# Nanobody substitutions against a DUF5666 domain

The target is a DUF5666 domain-containing protein from Candidatus Kaiserbacteria.

Target sequence: MREIHIANNGLMLLRGATVVSNSFGVIRVSMKWGFADFTWQIHTAPGTKFFTSKGEKETVEDIAAGDTVTVTGMLTGNGEEPTIVAEFVSEK

Starting nanobody, numbered sequentially: EVQLVESGGGLVQTGDSLRLSCAASGSTSNILVEAWFRQAPGKQRELVARVLIEVFKKYADFAKVRFTISRDTAKQTVYLQMSSLRPEDTAVYYCAVNWRGLDYWGQGTQVTVSS

In silico complex, binder last:
């Protein structure tokens, strides 16, 4: 199930995105959304928490291209691609 | 439901500027994406420009320098400002929005650019 939710303060949930790349904790994900196909940059930090599909803790290095993820964090940026400063990244 | 009405098309000369408007009505809250597409005779419909979440703009290569997408939130209207128009810009221009994953399209407005 794919979802995009954005609160007034910029906190968002991006559910069902597909990981395109993970370059040293800068994760790019894609999501098809109607006529649109959006790529999102996911910026991670030491405080970002990562979880498997079973809810077990993992690390940023475990996120691989092709994975389906849910990202929660703060929306930022003003370019072509939106950026999320991630609080949580959960697989499937 | 969202209804879209385009306006501002017409016949212009090479080098002219033209501003297209797209007025949105109906259930317009929570529109995530607004876009302009175009379709020339014998060609597939193609993206001209879009804006995601009011901020994140993307343009087709042919449009990056000459066209600007913008919006007036108070009027619920999206604009495409076109400058330095060329005969190859001749097409029907369509406004489109995505509301919660559902696509809505306008009827199109003809732009014809003469030599």
């Amino acid at each position: 199930m794919r979802e995009i939710h954005i609160a007034n303060n910029g906190l968002m949930l991006l559910r069902g995105a597909t990981v395109v790349s993970n370059s040293f904790g800068v994760i790019r994900v894609s999501m098809k959304w109607g006529f649109a196909d959006f790529t999102w940059q996911i910026h991670t930090a030491p405080g970002t928490k990562f979880f498997t599909s079973k809810g077990e803790k993992e690390t940023v290095e475990d996120i691989a291209a092709g994975d389906t993820v849910t990202v929660t964090g703060m929306l930022t940026g003003n370019g072509e691609e939106p950026t999320i400063v991630a609080e949580f990244v959960s697989e499937k | 439901e969202v209804q879209l009405v385009e306006s501002g098309g017409g016949l212009v000369q090479t080098g002219d500027s033209l501003r297209l408007s797209c007025a949105a009505s109906g259930s317009t809250s929570n529109i995530l994406v607004e876009a302009w597409f175009r379709q020339a005779p014998g060609k597939q419909r193609e993206l001209v420009a879009r804006v995601l979440i009011e901020v994140f703009k993307k343009y087709a290569d042919f449009a990056k320098v000459r066209f600007t997408i913008s919006r007036d939130t108070a009027k619920q209207t999206v604009y495409l400002q076109m400058s330095s128009l060329r005969p190859e810009d001749t097409a029907v221009y369509y406004c489109a929005v995505n509301w919660r994953g559902l696509d809505y399209w306008g009827q199109g407005t003809q732009v014809t650019v003469s030599s």

All structures and changes in binding described here are predicted, not measured.

## V33→W, K58→M and N98→L

Carrying V33→W, K58→M and N98→L, the binder is predicted to attach far less firmly than its parent, the starting design. In the parent, V33 (CDR1) rests against target F35 and F38, K58 (CDR2) meets target E80, and N98 (CDR3) hydrogen-bonds to target W33. Tryptophan may crowd the phenylalanines, but the mutant has no reliable pose to confirm this.

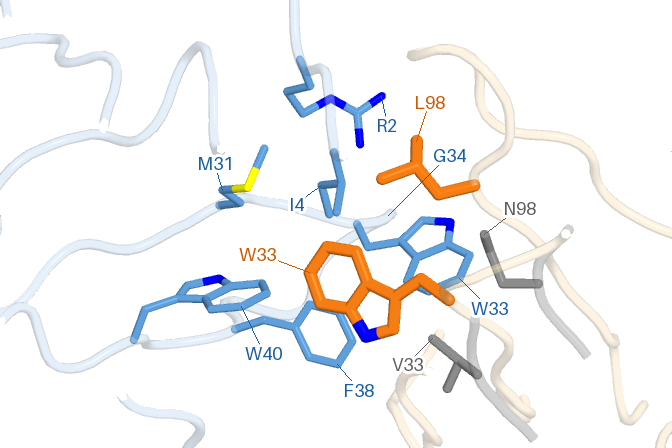
V33→W and N98→L near target W33, G34 and F38, with old side chains gray, new ones orange and target residues blue. The close-ups each come from a single predicted structure, whose polar contacts are dashed; the description keeps to bonds found in a majority of the models.

## L52→H, F56→H and N98→D

With L52→H, F56→H and N98→D in place, modelled binding is much worse than the parent's. In the parent's CDR2, L52 touches target F38 and P82, while F56 lies along the target's L75–P82 stretch. All three replacements add polarity at largely nonpolar contacts, a plausible cost, though the mutant cannot be placed with confidence.

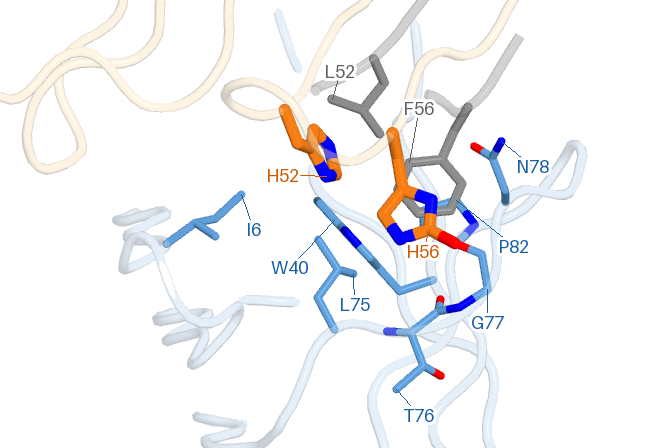
F56→H and L52→H near target W40, L75 and P82.

## E34→M

Introduced into CDR1, E34→M improves predicted binding, and this mutant becomes the parent. Neither side chain contacts the target steadily, and binder I53 loses its packing against target I6, W40 and L75. The contacts do not explain the gain, which may arise within the nanobody itself.

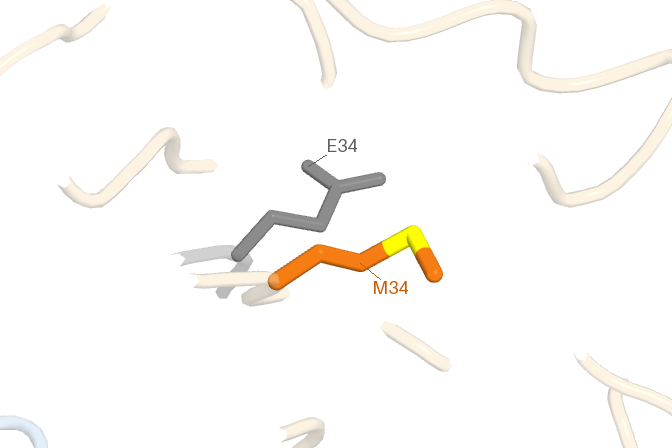
E34→M, with no target residue close enough to draw.

## W99→R

W99→R leaves computed affinity about level, and the parent is retained. Neither residue at this CDR3 position makes a steady target contact, which probably explains why exchanging an aromatic ring for a charge matters so little.

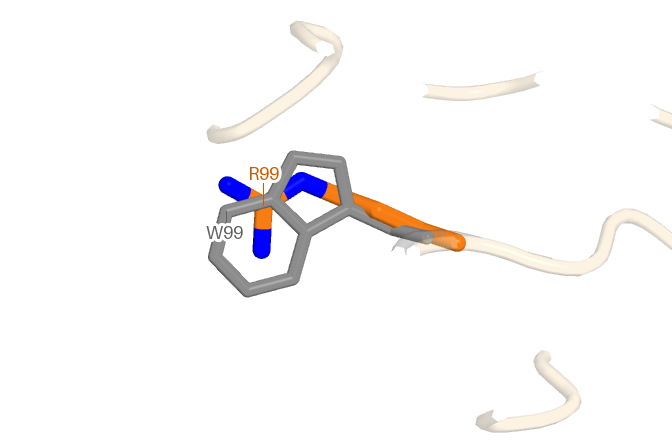
W99→R, with no target residue near enough to show.

## F56→M, K57→R and D103→N

Here F56→M, K57→R and D103→N sharply lower predicted binding. The parent's K57 only grazes target G79 and E80, but D103 in CDR3 sits against target G34 and F35 and hydrogen-bonds to the latter's backbone. Losing that carboxylate or the F56 ring could be responsible; no dependable pose emerges.

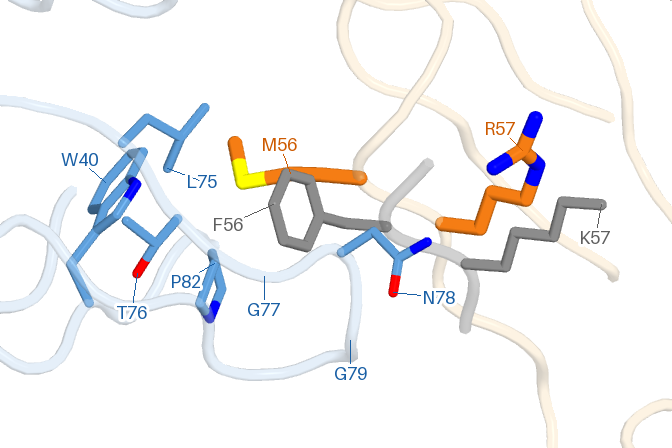
F56→M and K57→R near target L75, N78, G79 and P82.

## V55→H, F56→P and D103→Y

Carrying V55→H, F56→P and D103→Y, the binder is expected to hold much less firmly. The parent's V55 leans on target N78, beside the broad F56 contact. Proline may distort CDR2, and tyrosine may be too large to replace D103, but the mutant's placement is too uncertain to tell.

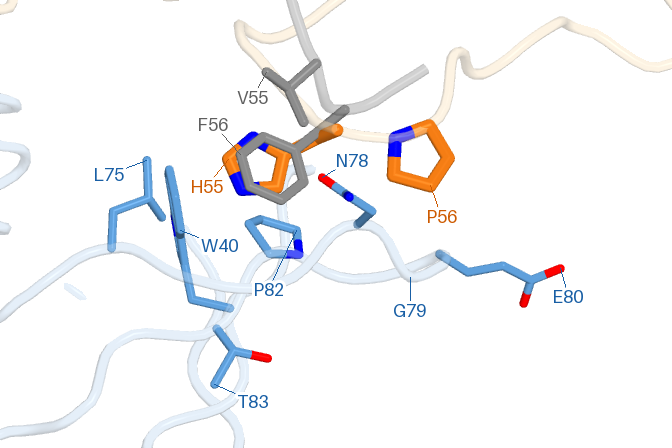
F56→P and V55→H near target L75, N78 and P82.

## L52→F, N98→I and R100→F

With L52→F, N98→I and R100→F in place, the target is predicted to be better engaged, and all three pass into the new parent. F52 keeps leucine's contacts with target F38, W40 and P82 and also reaches I6. I98 gives up asparagine's hydrogen bonds to target W33, but its packing extends from W33 and F35 to G34 and A36. Binder position 100 only brushes target W33, before and after.

Binder R50 also gains contact with target A36 and a hydrogen bond to the D37 backbone. Fuller coverage of hydrophobic surface is a likely explanation, although no substitution can be credited individually.

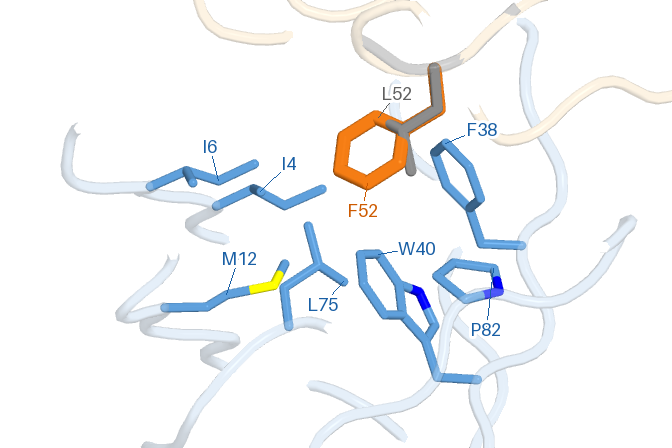
L52→F among target I6, F38, W40 and P82.

## L32→P, R50→H and G101→D

Introduced together, L32→P, R50→H and G101→D severely impair modelled binding. P32 in CDR1 loses leucine's packing on target I4 and merely grazes I6. H50 in CDR2 keeps target F38 but loses A36 and the D37 backbone bond, while D101 in CDR3 makes only glancing contact, as glycine did. Binder D103 also loses its bond to target F35, suggesting that the interface loosens broadly.

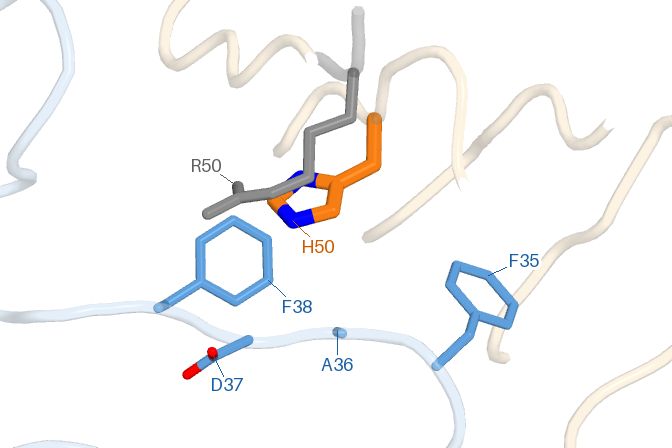
R50→H beside target F35, A36, D37 and F38.

## K57→Y, A96→V and G101→Y

Computed affinity drops steeply with K57→Y, A96→V and G101→Y. Y57 gains a backbone hydrogen bond to target G79, and Y101 reaches target E3 and I4. However, V96 in CDR3 loses alanine's contact with target F35, and binder R50 lets go of target A36 and D37. The added bulk may displace the binder from the target's F35 loop.

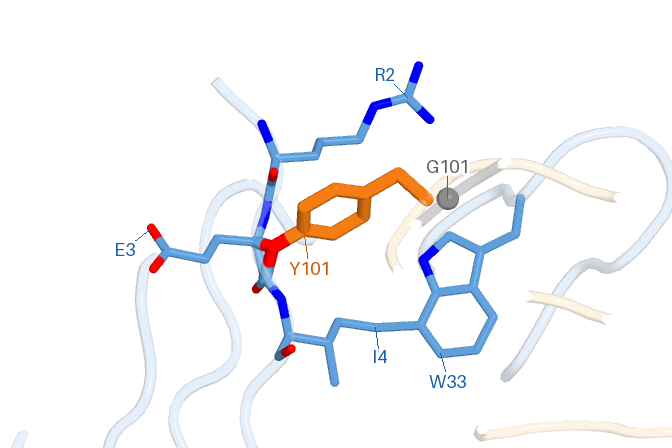
G101→Y near target R2, E3, I4 and W33.

## V55→I

Here V55→I keeps predicted binding roughly steady, so the parent stays. Both side chains rest on target N78, and the extra carbon finds no new partner.

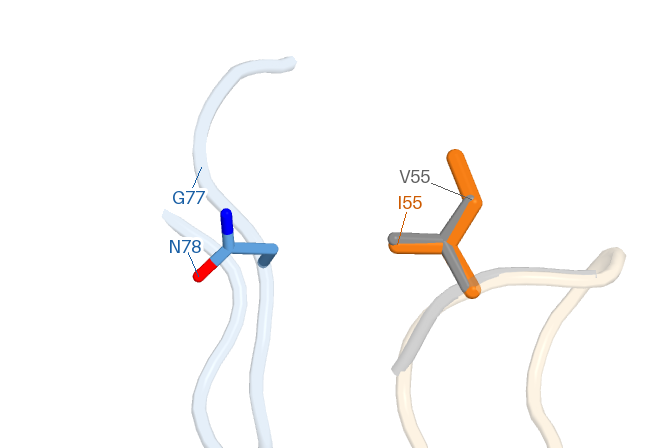
V55→I beside target G77 and N78.

## A35→H

Carrying A35→H, the binder is predicted to attach far more weakly, with no trustworthy pose. The parent's A35 in CDR1 lies against target F35, as do binder V33, F37, A96, I98 and D103. Alanine probably leaves room for the target's ring that histidine would occupy.

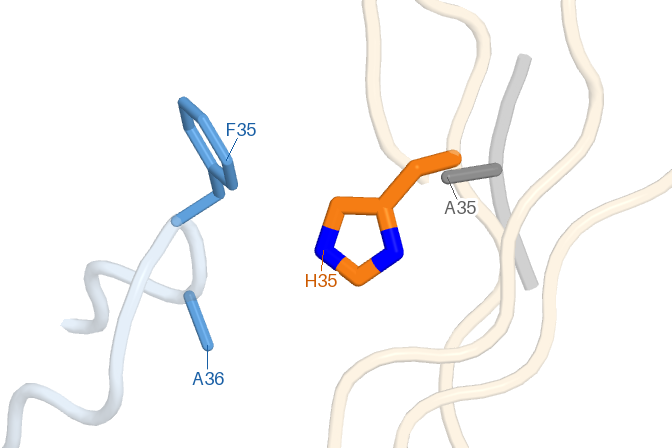
A35→H beside target F35 and A36.

## F56→Q

With F56→Q in place, modelled binding is far poorer than the parent's. Glutamine hydrogen-bonds to the target's E80 backbone and touches E80 and P82, but loses phenylalanine's packing on L75 through N78 and on E81. Binder F52 also separates from target P82. A polar bond appears to be a poor exchange for the ring's broad surface.

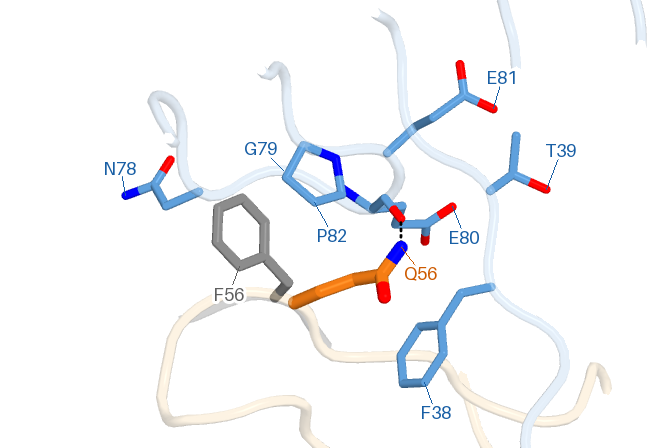
F56→Q near target N78, E80, E81 and P82.

## F56→S

Introduced alone, F56→S impairs predicted binding, though less severely than glutamine. Serine hydrogen-bonds to the backbone of target G79 and E80 but retains none of the ring's packing. Binder I53 regains target I6, while R50 and V55 lose contacts. Lost packing again seems costly, although the contacts do not explain why serine fares better than glutamine.

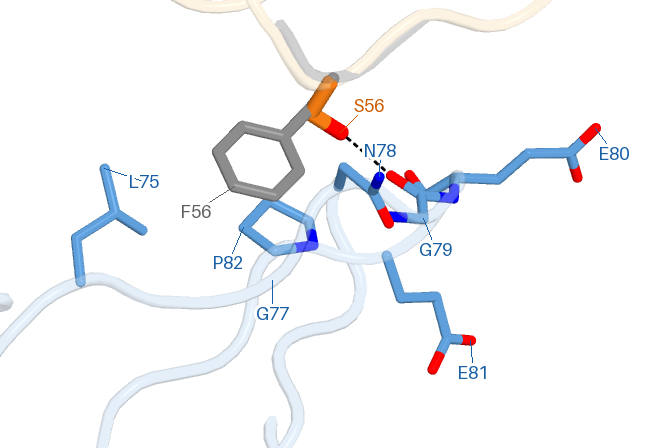
F56→S near target L75, G79, E80 and P82.

## R50→K

R50→K brings a large fall in computed affinity. Lysine keeps target F38, forms a salt bridge with D37 and bonds to the F35 backbone, but loses arginine's A36 contact and D37 backbone bond. Binder V33 picks up target A36, while F52, F56 and I98 each shed some packing. Arginine's longer reach and flat guanidinium group probably support the interface in a way that charge alone cannot.

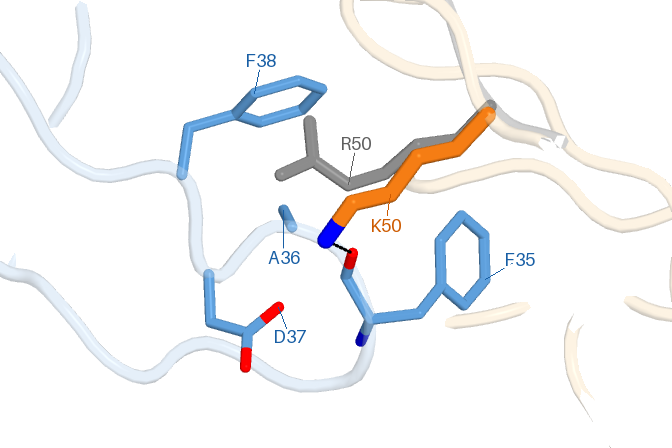
R50→K beside target F35, A36, D37 and F38.

## R50→P, F56→Y and K57→A

Here R50→P, F56→Y and K57→A greatly lower predicted binding and leave the pose unresolved. Proline cannot supply arginine's hydrogen bond to target D37 and may disrupt the binder's strand. That could suffice, so this mutant says little about tyrosine at position 56.

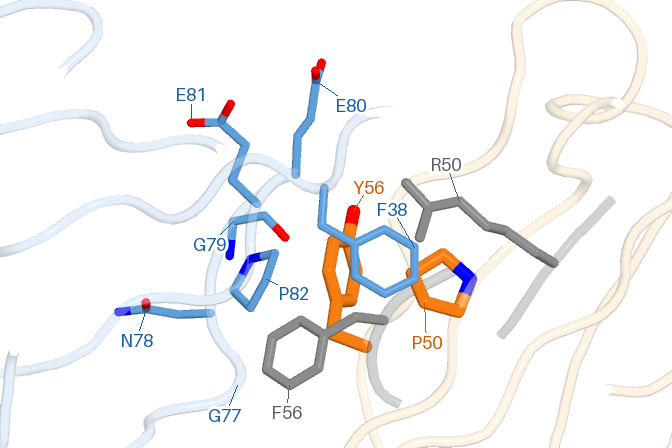
F56→Y and R50→P near target F38, N78 and P82.

## K57→N

Carrying K57→N, the binder is expected to attach less firmly. Lysine's slight contact with target G79 and E80 gives way to a backbone hydrogen bond with G79. Binder I53 regains target I6, but V55 loses target N78, so a shift in CDR2 may outweigh the new bond.

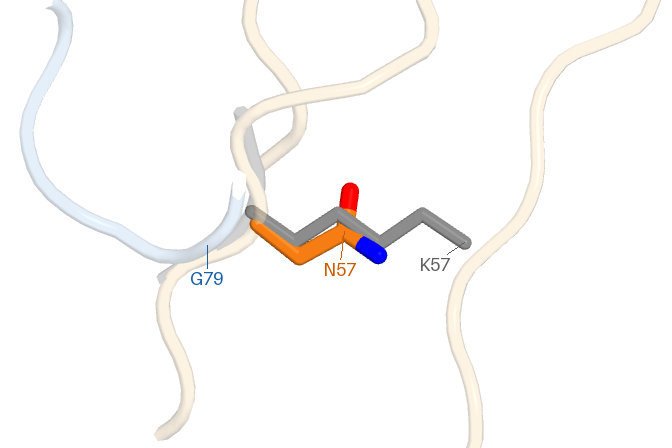
K57→N beside target G79.

## V55→I, K57→T and W99→R

With V55→I, K57→T and W99→R in place, predicted binding surpasses the parent's, and all three are kept. I55 holds valine's contact with target N78, T57 gains a backbone hydrogen bond to target G79, and R99 still has no steady contact.

V55→I and W99→R are each about neutral alone, the latter on an earlier parent. That points toward threonine or a combined effect, but K57→T is never isolated. The G79 bond is not enough by itself, since the N57 and Y57 mutants also form it and fare worse.

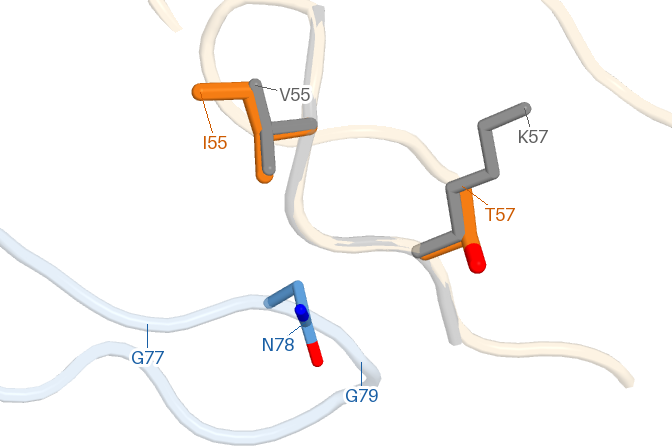
V55→I and K57→T beside target G77, N78 and G79.

## The resulting design and what the target wants

The best design carries E34→M, L52→F, V55→I, K57→T, N98→I, W99→R and R100→F. Its predicted binding is far better than the starting design's, and its interface is modelled with confidence.

Final sequence: EVQLVESGGGLVQTGDSLRLSCAASGSTSNILVMAWFRQAPGKQRELVARVFIEIFTKYADFAKVRFTISRDTAKQTVYLQMSSLRPEDTAVYYCAVIRFGLDYWGQGTQVTVSS

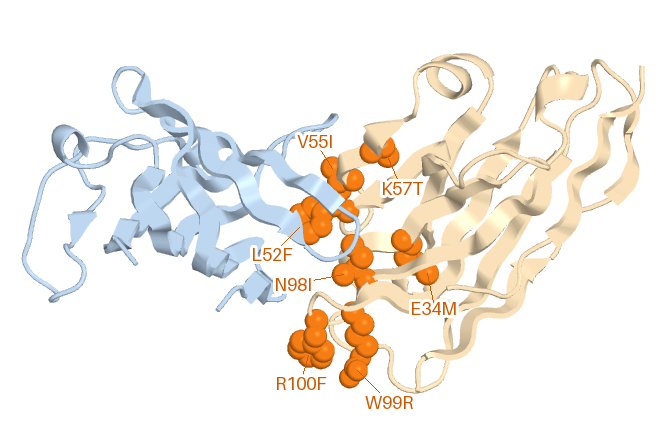
The final complex, with the target pale blue, the binder pale orange and the changed side chains as orange spheres.

The predictions favor a mostly nonpolar pocket around target F35, lined by binder V33, A35, F37, A96 and I98, with D103 bonding to the target backbone. Position 35 should stay small; evidence against bulk at 33 and 96 comes only from combined substitutions. Nearby, binder L32 and N30 hold target I4.

In CDR2, they favor arginine at 50 against target A36, D37 and F38, and phenylalanine at 56 across the target's L75–P82 stretch. F52 suits the hydrophobic patch of target I6, F38, W40 and P82, although it is tested only in combination. Position 55 accepts valine or isoleucine, and threonine at 57 is favored in the final context. Away from the contacts, methionine is preferred to glutamate at 34, and 99 tolerates arginine.

Avoid crowding target F35, replacing binder R50 even with lysine, or trading the F56 ring for a polar side chain. In these predictions, a new hydrogen bond or salt bridge does not make up for disturbed packing at R50 or F56.